User: The target is a CheX-like domain protein from Caldicellulosiruptor: MIDEVLKIADSVARNILSENFNIEVKGTEESIPELDEFWYSGIVGVLGTIGDLKGRVIIGIDFNLCAHLVRMIYNEDVVTNNDMLEVSYEMFNMIVGNTLVECKNTFSTALRPTPPSIFLGENMLVVSPKIQRKKIEYIFELGKMFIEVGFERGM
The starting minibinder is: MLNNLYILYGGRIYSIDLKNYKVYYDGDDDDDDDDNLYVEKLPDVNQIVVVVKIDDDDDDEVTIYLFLD

Computed backbone of the complex, before any changes:
């Protein structure tokens, strides 16, 4: 299930990045996170899933990449932290929302996301409850982005 | 580079001043008790802990530690 959900999220994210932000992926790498915690400087969004499976989606994006997205959307030179929070909120919602819709269409698994919780900072140590997880990392010219998906065992 | 941690949660933007260890948000109401967002300074280890609940009806949460110099 995690592998299939991550494949859908990858397809959705690439489509949103291309259509809304005109950004080309330079490379990708999939991995299974070894630790229940990670360090990050940038923007991190955390969404839960409600419904047939209890899960979590974490999306992270580097500062310079996020600032570029803001400049493309708002067509402005000056990027504020509030701008980065708002663009990230909208983008992460679109990625996860469209992913869960496609999961329902493909697997009949009914899931809804929680609203994103967005964190913007440096040297954050992000700690989550232990669940099985899989991650894809995207390499762009201006920085990196990742999507991490995990599900608890169902009830 | 940043003096603050910024959090968008529950439709509000919170700012945590890492130098003064104070939490700010974009409202005038300082009596609002938000059970889903917890911020504490841990003076013995010079850290700030932020805990956010993901689901209102569940113990599903994420914890962020900020290690202060």
């Amino acid at each position: 299930m995690i592998d299939e959900v991550l494949k859908i999220a990858d397809s959705v994210a690439r489509n949103i990045l291309s259509e809304n932000f005109n950004i080309e992926v330079k490379g990708t790498e999939e991995s299974i996170p070894e630790l229940d915690e990670f360090w990050y400087s940038g923007i991190v969004g955390v969404l839960g899933t409600i419904g047939d499976l209890k899960g979590r989606v974490i999306i992270g994006i580097d500062f310079n990449l996020c600032a570029h997205l803001v400049r493309m959307i708002y067509n402005e030179d000056v990027v504020t932290n509030n701008d980065m929070l708002e663009v990230s909120y909208e983008m992460f919602n679109m990625i996860v929302g469209n992913t869960l819709v496609e999961c329902k269409n493909t697997f009949s698994t009914a899931l809804r996301p929680t609203p994103p919780s967005i964190f913007l900072g440096e040297n954050m140590l992000v700690v989550s409850p232990k669940i099985q997880r899989k991650k894809i990392e995207y390499i762009f010219e201006l920085g990196k982005m990742f999507i991490e998906v995990g599900f608890e065992r169902g009830m | 580079m940043l003096n603050n941690l910024y959090i968008l949660y529950g439709g509000r933007i919170y700012s945590i001043d890492l130098k003064n260890y104070k939490v700010y948000y974009d409202g005038d109401d300082d009596d609002d008790d938000d059970d889903n967002l917890y911020v504490e300074k841990l003076p013995d280890v010079n850290q700030i802990v932020v805990v956010v609940k993901i689901d209102d009806d569940d113990d599903d949460e994420v914890t962020i530690y900020l290690f202060l110099d």
Where do they meet?

Advisor: The binder's first strand pairs with the target backbone at Ile118 and Leu120, and its last strand at Leu125 and Val127. The site also includes the target's Val46, Phe119 and Met124, a helix bearing Leu85 and Tyr89, and the positively charged Lys54 and Arg56. All structures and binding effects here are computed, not measured, and may be mistaken.

User: In the opening round, do L5I and D60K do anything to binding?

Advisor: Yes, they are predicted to weaken it. Binder Leu5 originally rests on target Met124, while Asp60 lies against target Lys54 and forms a salt bridge with Arg56. Lysine there might be repelled, but the variant has no reliable pose to check.

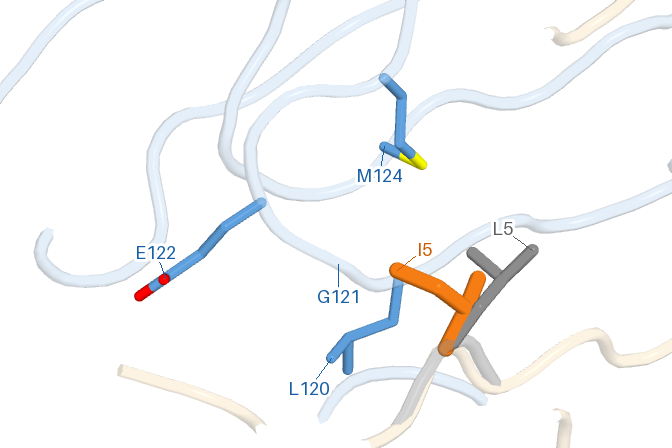
L5I near target Glu122 and Met124, with the old side chain gray, the new one orange and target residues blue. Throughout, dashed lines are the polar contacts of just the one model drawn; the text goes by what most predictions agree on, which may be fewer bonds.

User: Is the N4H, V50Y variant better, worse or the same as the parent sequence?

Advisor: Worse, by prediction. Binder Asn4 only grazes target Leu120, and Val50 grazes Phe119. Those faint contacts don't explain the loss, and the variant's placement is uncertain.

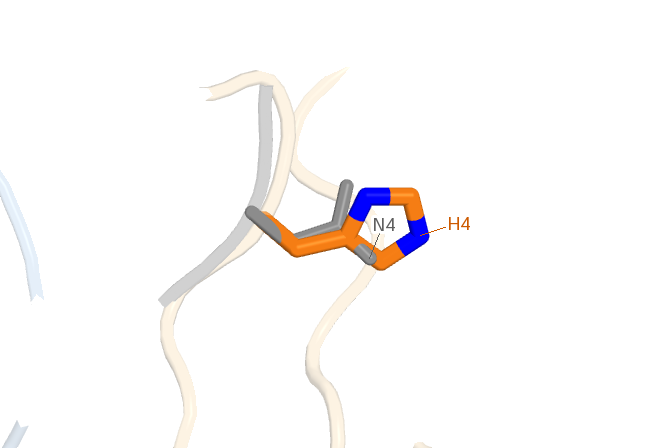
N4H, with no target residue close enough to draw.

User: Would you expect L8Y with I64F to loosen the hold?

Advisor: Yes, the predicted hold is much looser. Binder Leu8 nestles among target Leu85, Tyr89 and Ile118, and Ile64 among Phe119, Met124 and Val126. Aromatic rings may crowd these spots, though no dependable structure emerges.

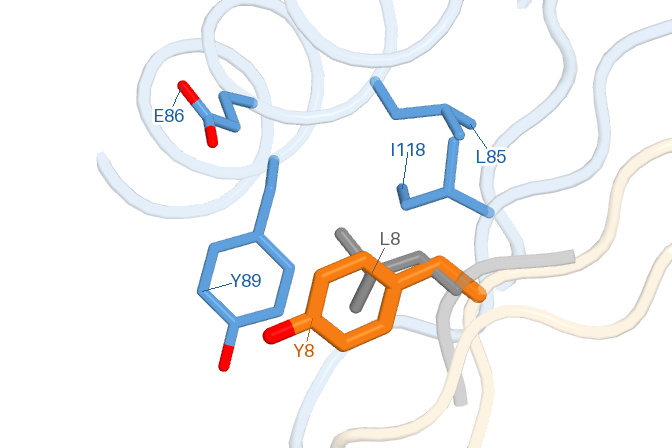
L8Y with target Leu85, Glu86, Tyr89 and Ile118.

User: Do L2N and V52S affect binding?

Advisor: Yes, predicted binding weakens. Binder Leu2 lies against target Phe63, Gly121 and Glu122, and Val52 against Phe119. Polar replacements may suit these contacts poorly, but the variant cannot be placed with confidence.

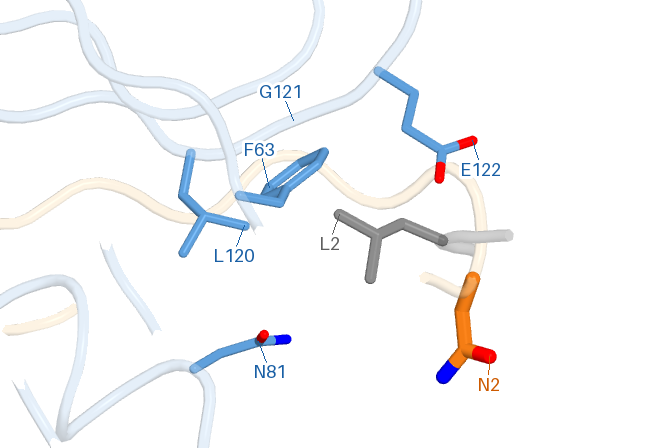
L2N with target Phe63, Gly121 and Glu122.

User: How does L5F with Y6H compare with the parent sequence?

Advisor: It is predicted to be worse. Besides changing Leu5 beside target Met124, it replaces binder Tyr6, which leans on target Asn81 and Leu120. Histidine may cover them less well, though the new arrangement is unresolved.

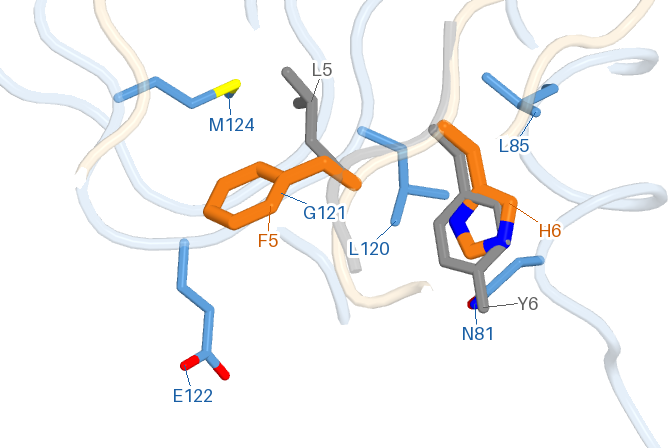
Y6H and L5F with target Asn81, Leu120 and Met124.

User: Would L5E, L8V and V62Y loosen the hold?

Advisor: Yes, greatly, in the prediction, and no trustworthy pose remains. Binder position 5 gains a charge beside target Met124, position 8 shortens beside Leu85, and position 62 swells where valine meets Val46 and Phe119. Any could disrupt hydrophobic packing.

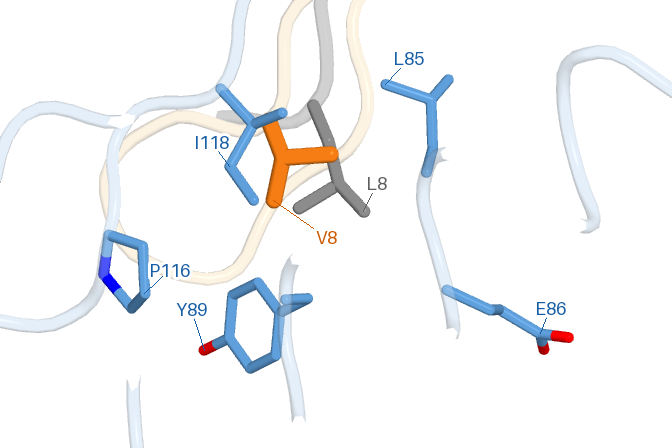
L8V with target Leu85, Tyr89 and Ile118.

User: Do L2M and V62W change binding at all?

Advisor: Yes, they are expected to weaken it. Both stay hydrophobic, so shape may matter, at binder position 2 near target Phe63 or at 62 against Val46 and Phe119. The pose is too uncertain to say.

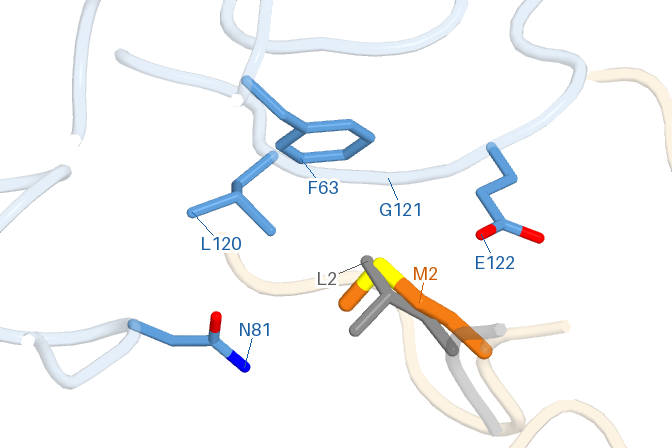
L2M with target Phe63, Gly121 and Glu122.

User: Is L2N with L8W better, worse or the same?

Advisor: Far worse, as computed, with no credible placement. Every large loss so far replaces binder Leu8, suggesting that the hollow by target Leu85, Tyr89 and Ile118 suits leucine's size. It never changes alone, so that remains an inference.

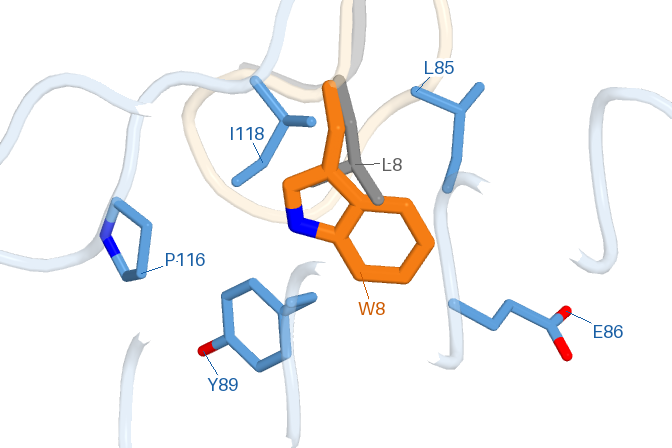
L8W with target Leu85, Tyr89 and Ile118.

User: Would you expect T63I and Y65R to loosen the hold?

Advisor: No, they are predicted to tighten it, and this becomes the parent sequence. Both binder positions keep their backbone pairing and packing, 63 with target Val127 and 65 with Leu125. Arg65 gives up tyrosine's contact with Val127, and binder Met1 loses its hydrogen bond to target Glu122. Isoleucine may suit the nonpolar Val127 better than threonine, but neither substitution is isolated.

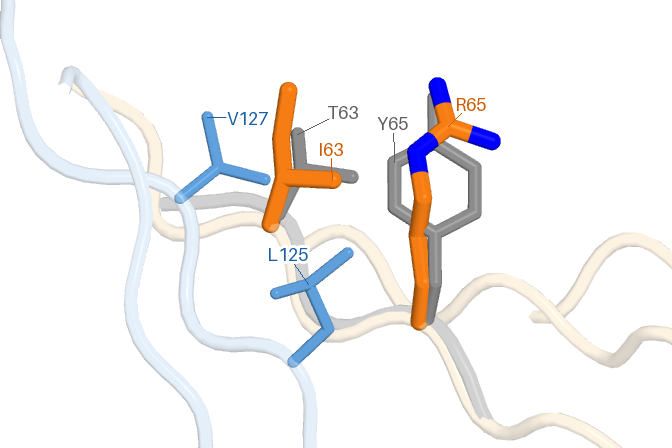
Y65R and T63I with target Leu125 and Val127.

User: Do D60Y and L66K do anything to binding?

Advisor: Not really, the prediction is about neutral, so the parent sequence stays. Binder Tyr60 loses aspartate's contacts with target Lys54 and Arg56. Lys66 hydrogen-bonds to the backbone of target Glu122, which leucine only brushes. The changes may offset each other.

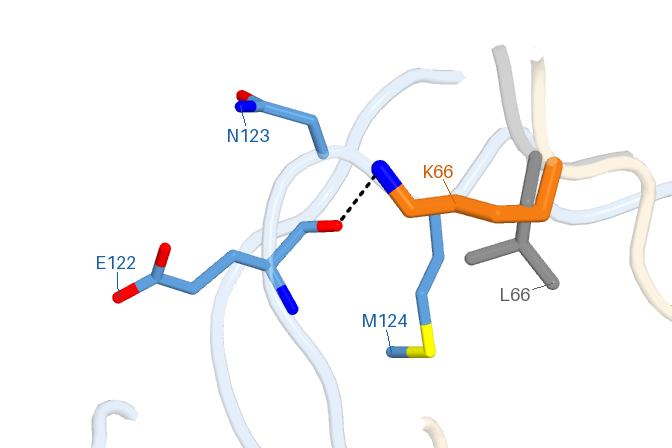
L66K with target Glu122, Asn123 and Met124.

User: Where do Y9W, I54A and D57G stand against the parent sequence?

Advisor: They are predicted to be worse. Binder position 9 still skims target Ser117, and 57 makes no lasting contact either way. Ala54 loses isoleucine's packing on target Val46 and Thr114, a plausible cause, despite new contacts from binder Leu8 to target Glu86 and Val50 to Phe119.

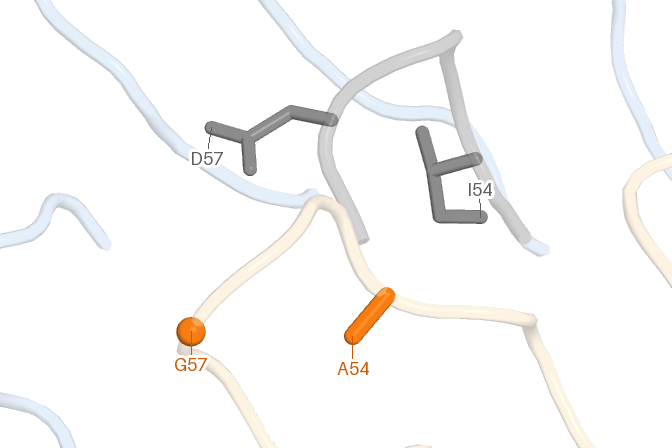
I54A and D57G, with the old binder laid onto the new pose and no target residue close enough to draw.

User: Would V52A with E61V loosen the hold?

Advisor: No, the predicted hold is far tighter, making this the new parent sequence. Binder Ala52 touches target Phe119 more lightly than valine, Val61 keeps the backbone hydrogen bond to target Arg56, and binder Tyr9 settles against target Ser117. These shifts hardly explain so large a gain. Valine may steady the strand better than glutamate, but the credit cannot be divided.

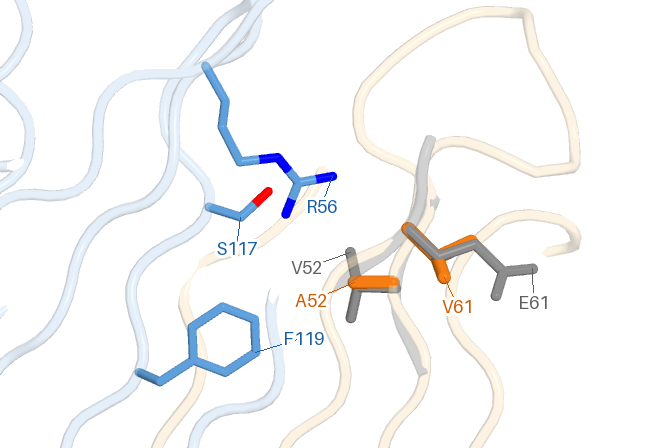
E61V and V52A with target Arg56, Ser117 and Phe119.

User: Do V23L and V50A affect binding?

Advisor: Yes, they weaken it in the prediction. Binder position 23 stays off the target, Ala50 loses valine's light touch on target Phe119, and binder Ile63 stops packing against target Val127. The substitutions may subtly shift the binder's sheet.

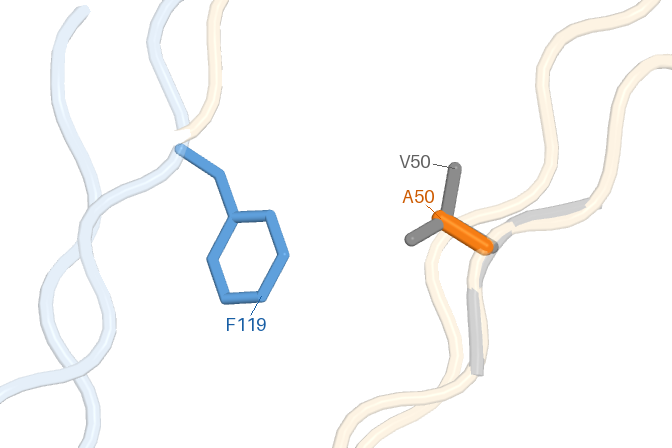
V50A with target Phe119.

User: Is the M1S, N4Y, Y38K variant better, worse or the same?

Advisor: Better, by prediction, and it becomes the parent sequence. Binder Ser1 skims target Glu122 as methionine does, Tyr4 brushes Gly121 as well as Leu120, and position 38 stays off the target. The contacts offer little explanation.

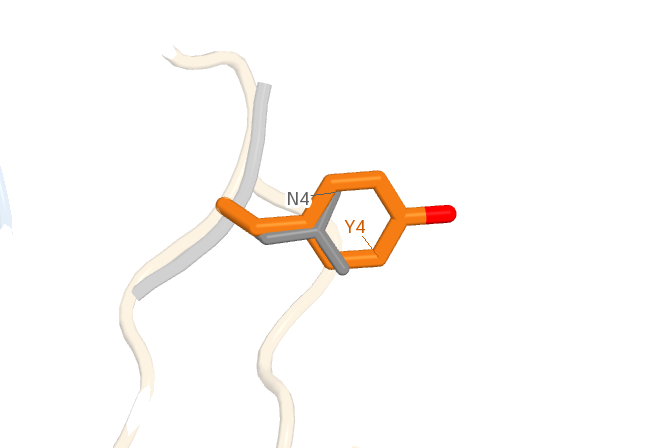
N4Y, with no target residue near enough to draw.

User: Would you expect L5F with I64V to loosen the hold?

Advisor: Yes, the modelled hold loosens. Binder Phe5 reaches beyond target Met124 to Phe119, Leu120 and Gly121, while Val64 keeps Phe119 and Met124 but loses Val126. That gap may cost, or Phe5 may fit poorly despite its reach, since both rounds containing it fall short.

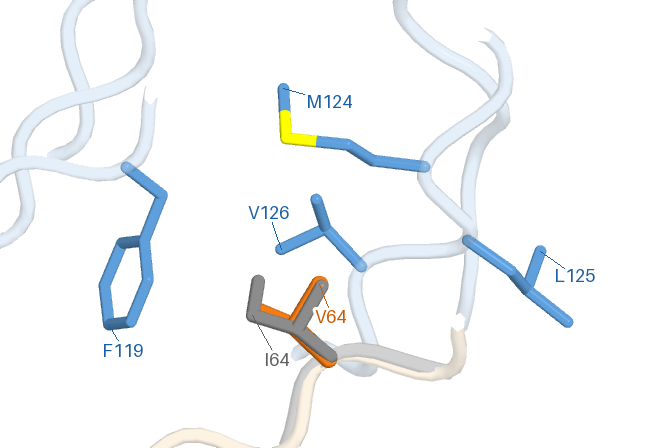
I64V with target Phe119, Met124 and Val126.

User: Do K22D and L66V do anything to binding?

Advisor: Yes, they are predicted to weaken it. Binder position 22 has no stable target contact before or after. Leu66 now rests on target Met124, whereas Val66 merely grazes it and Asn123. The shorter reach may matter, though so might the charge reversal at 22.

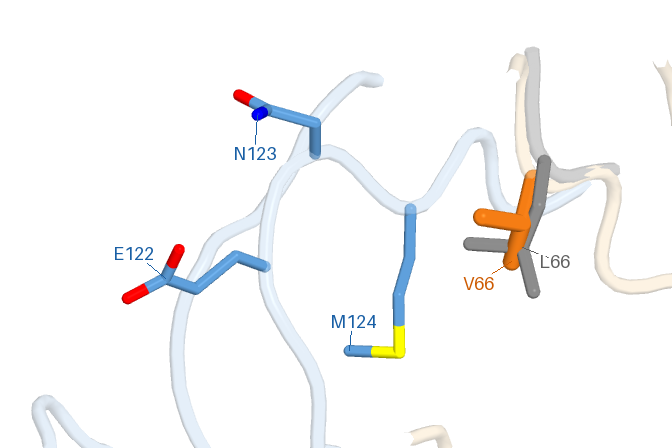
L66V with target Glu122, Asn123 and Met124.

User: Which design comes out best?

Advisor: The one carrying M1S, N4Y, Y38K, V52A, E61V, T63I and Y65R, predicted to bind far better than the start, with a confidently modelled interface: SLNYLYILYGGRIYSIDLKNYKVYYDGDDDDDDDDNLKVEKLPDVNQIVVVAKIDDDDDDVVIIRLFLD

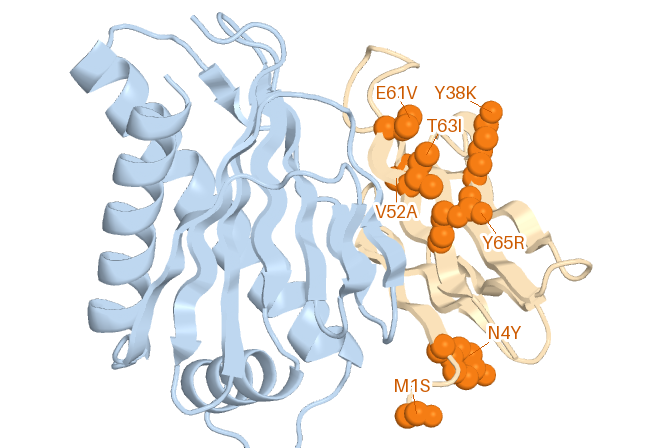
The whole final complex, with the target pale blue, the binder pale orange and side chains that differ from the start as orange spheres.

User: What does this target want from a binder?

Advisor: The predictions favor backbone pairing on both sides of the site: binder positions 6 and 8 with target Leu120 and Ile118, and 63 and 65 with Val127 and Leu125.

They also favor well-fitted hydrophobic side chains. Binder Leu8 sits by target Leu85 and Tyr89, Ile54 and Val62 by Val46, Ile64 across Phe119, Met124 and Val126, and Leu5 and Leu66 on Met124. Binder Leu2 and Tyr6 cover the target around Leu120 to Glu122. The predicted gains come with Ile63 plus Arg65, Ala52 plus Val61, and Ser1, Tyr4 and Lys38 together. At the edge, binder Asp57 and Asp60 complement target Lys54 and Arg56, though Asp60 appears dispensable alongside Lys66.

Above all, the predictions advise against replacing binder Leu8. They also disfavor aromatics at binder positions 5, 62 and 64, shortening 54, 64 or 66, polar residues at 2 or 52, and lysine at 60. Every round combines substitutions, so each single-position preference is tentative.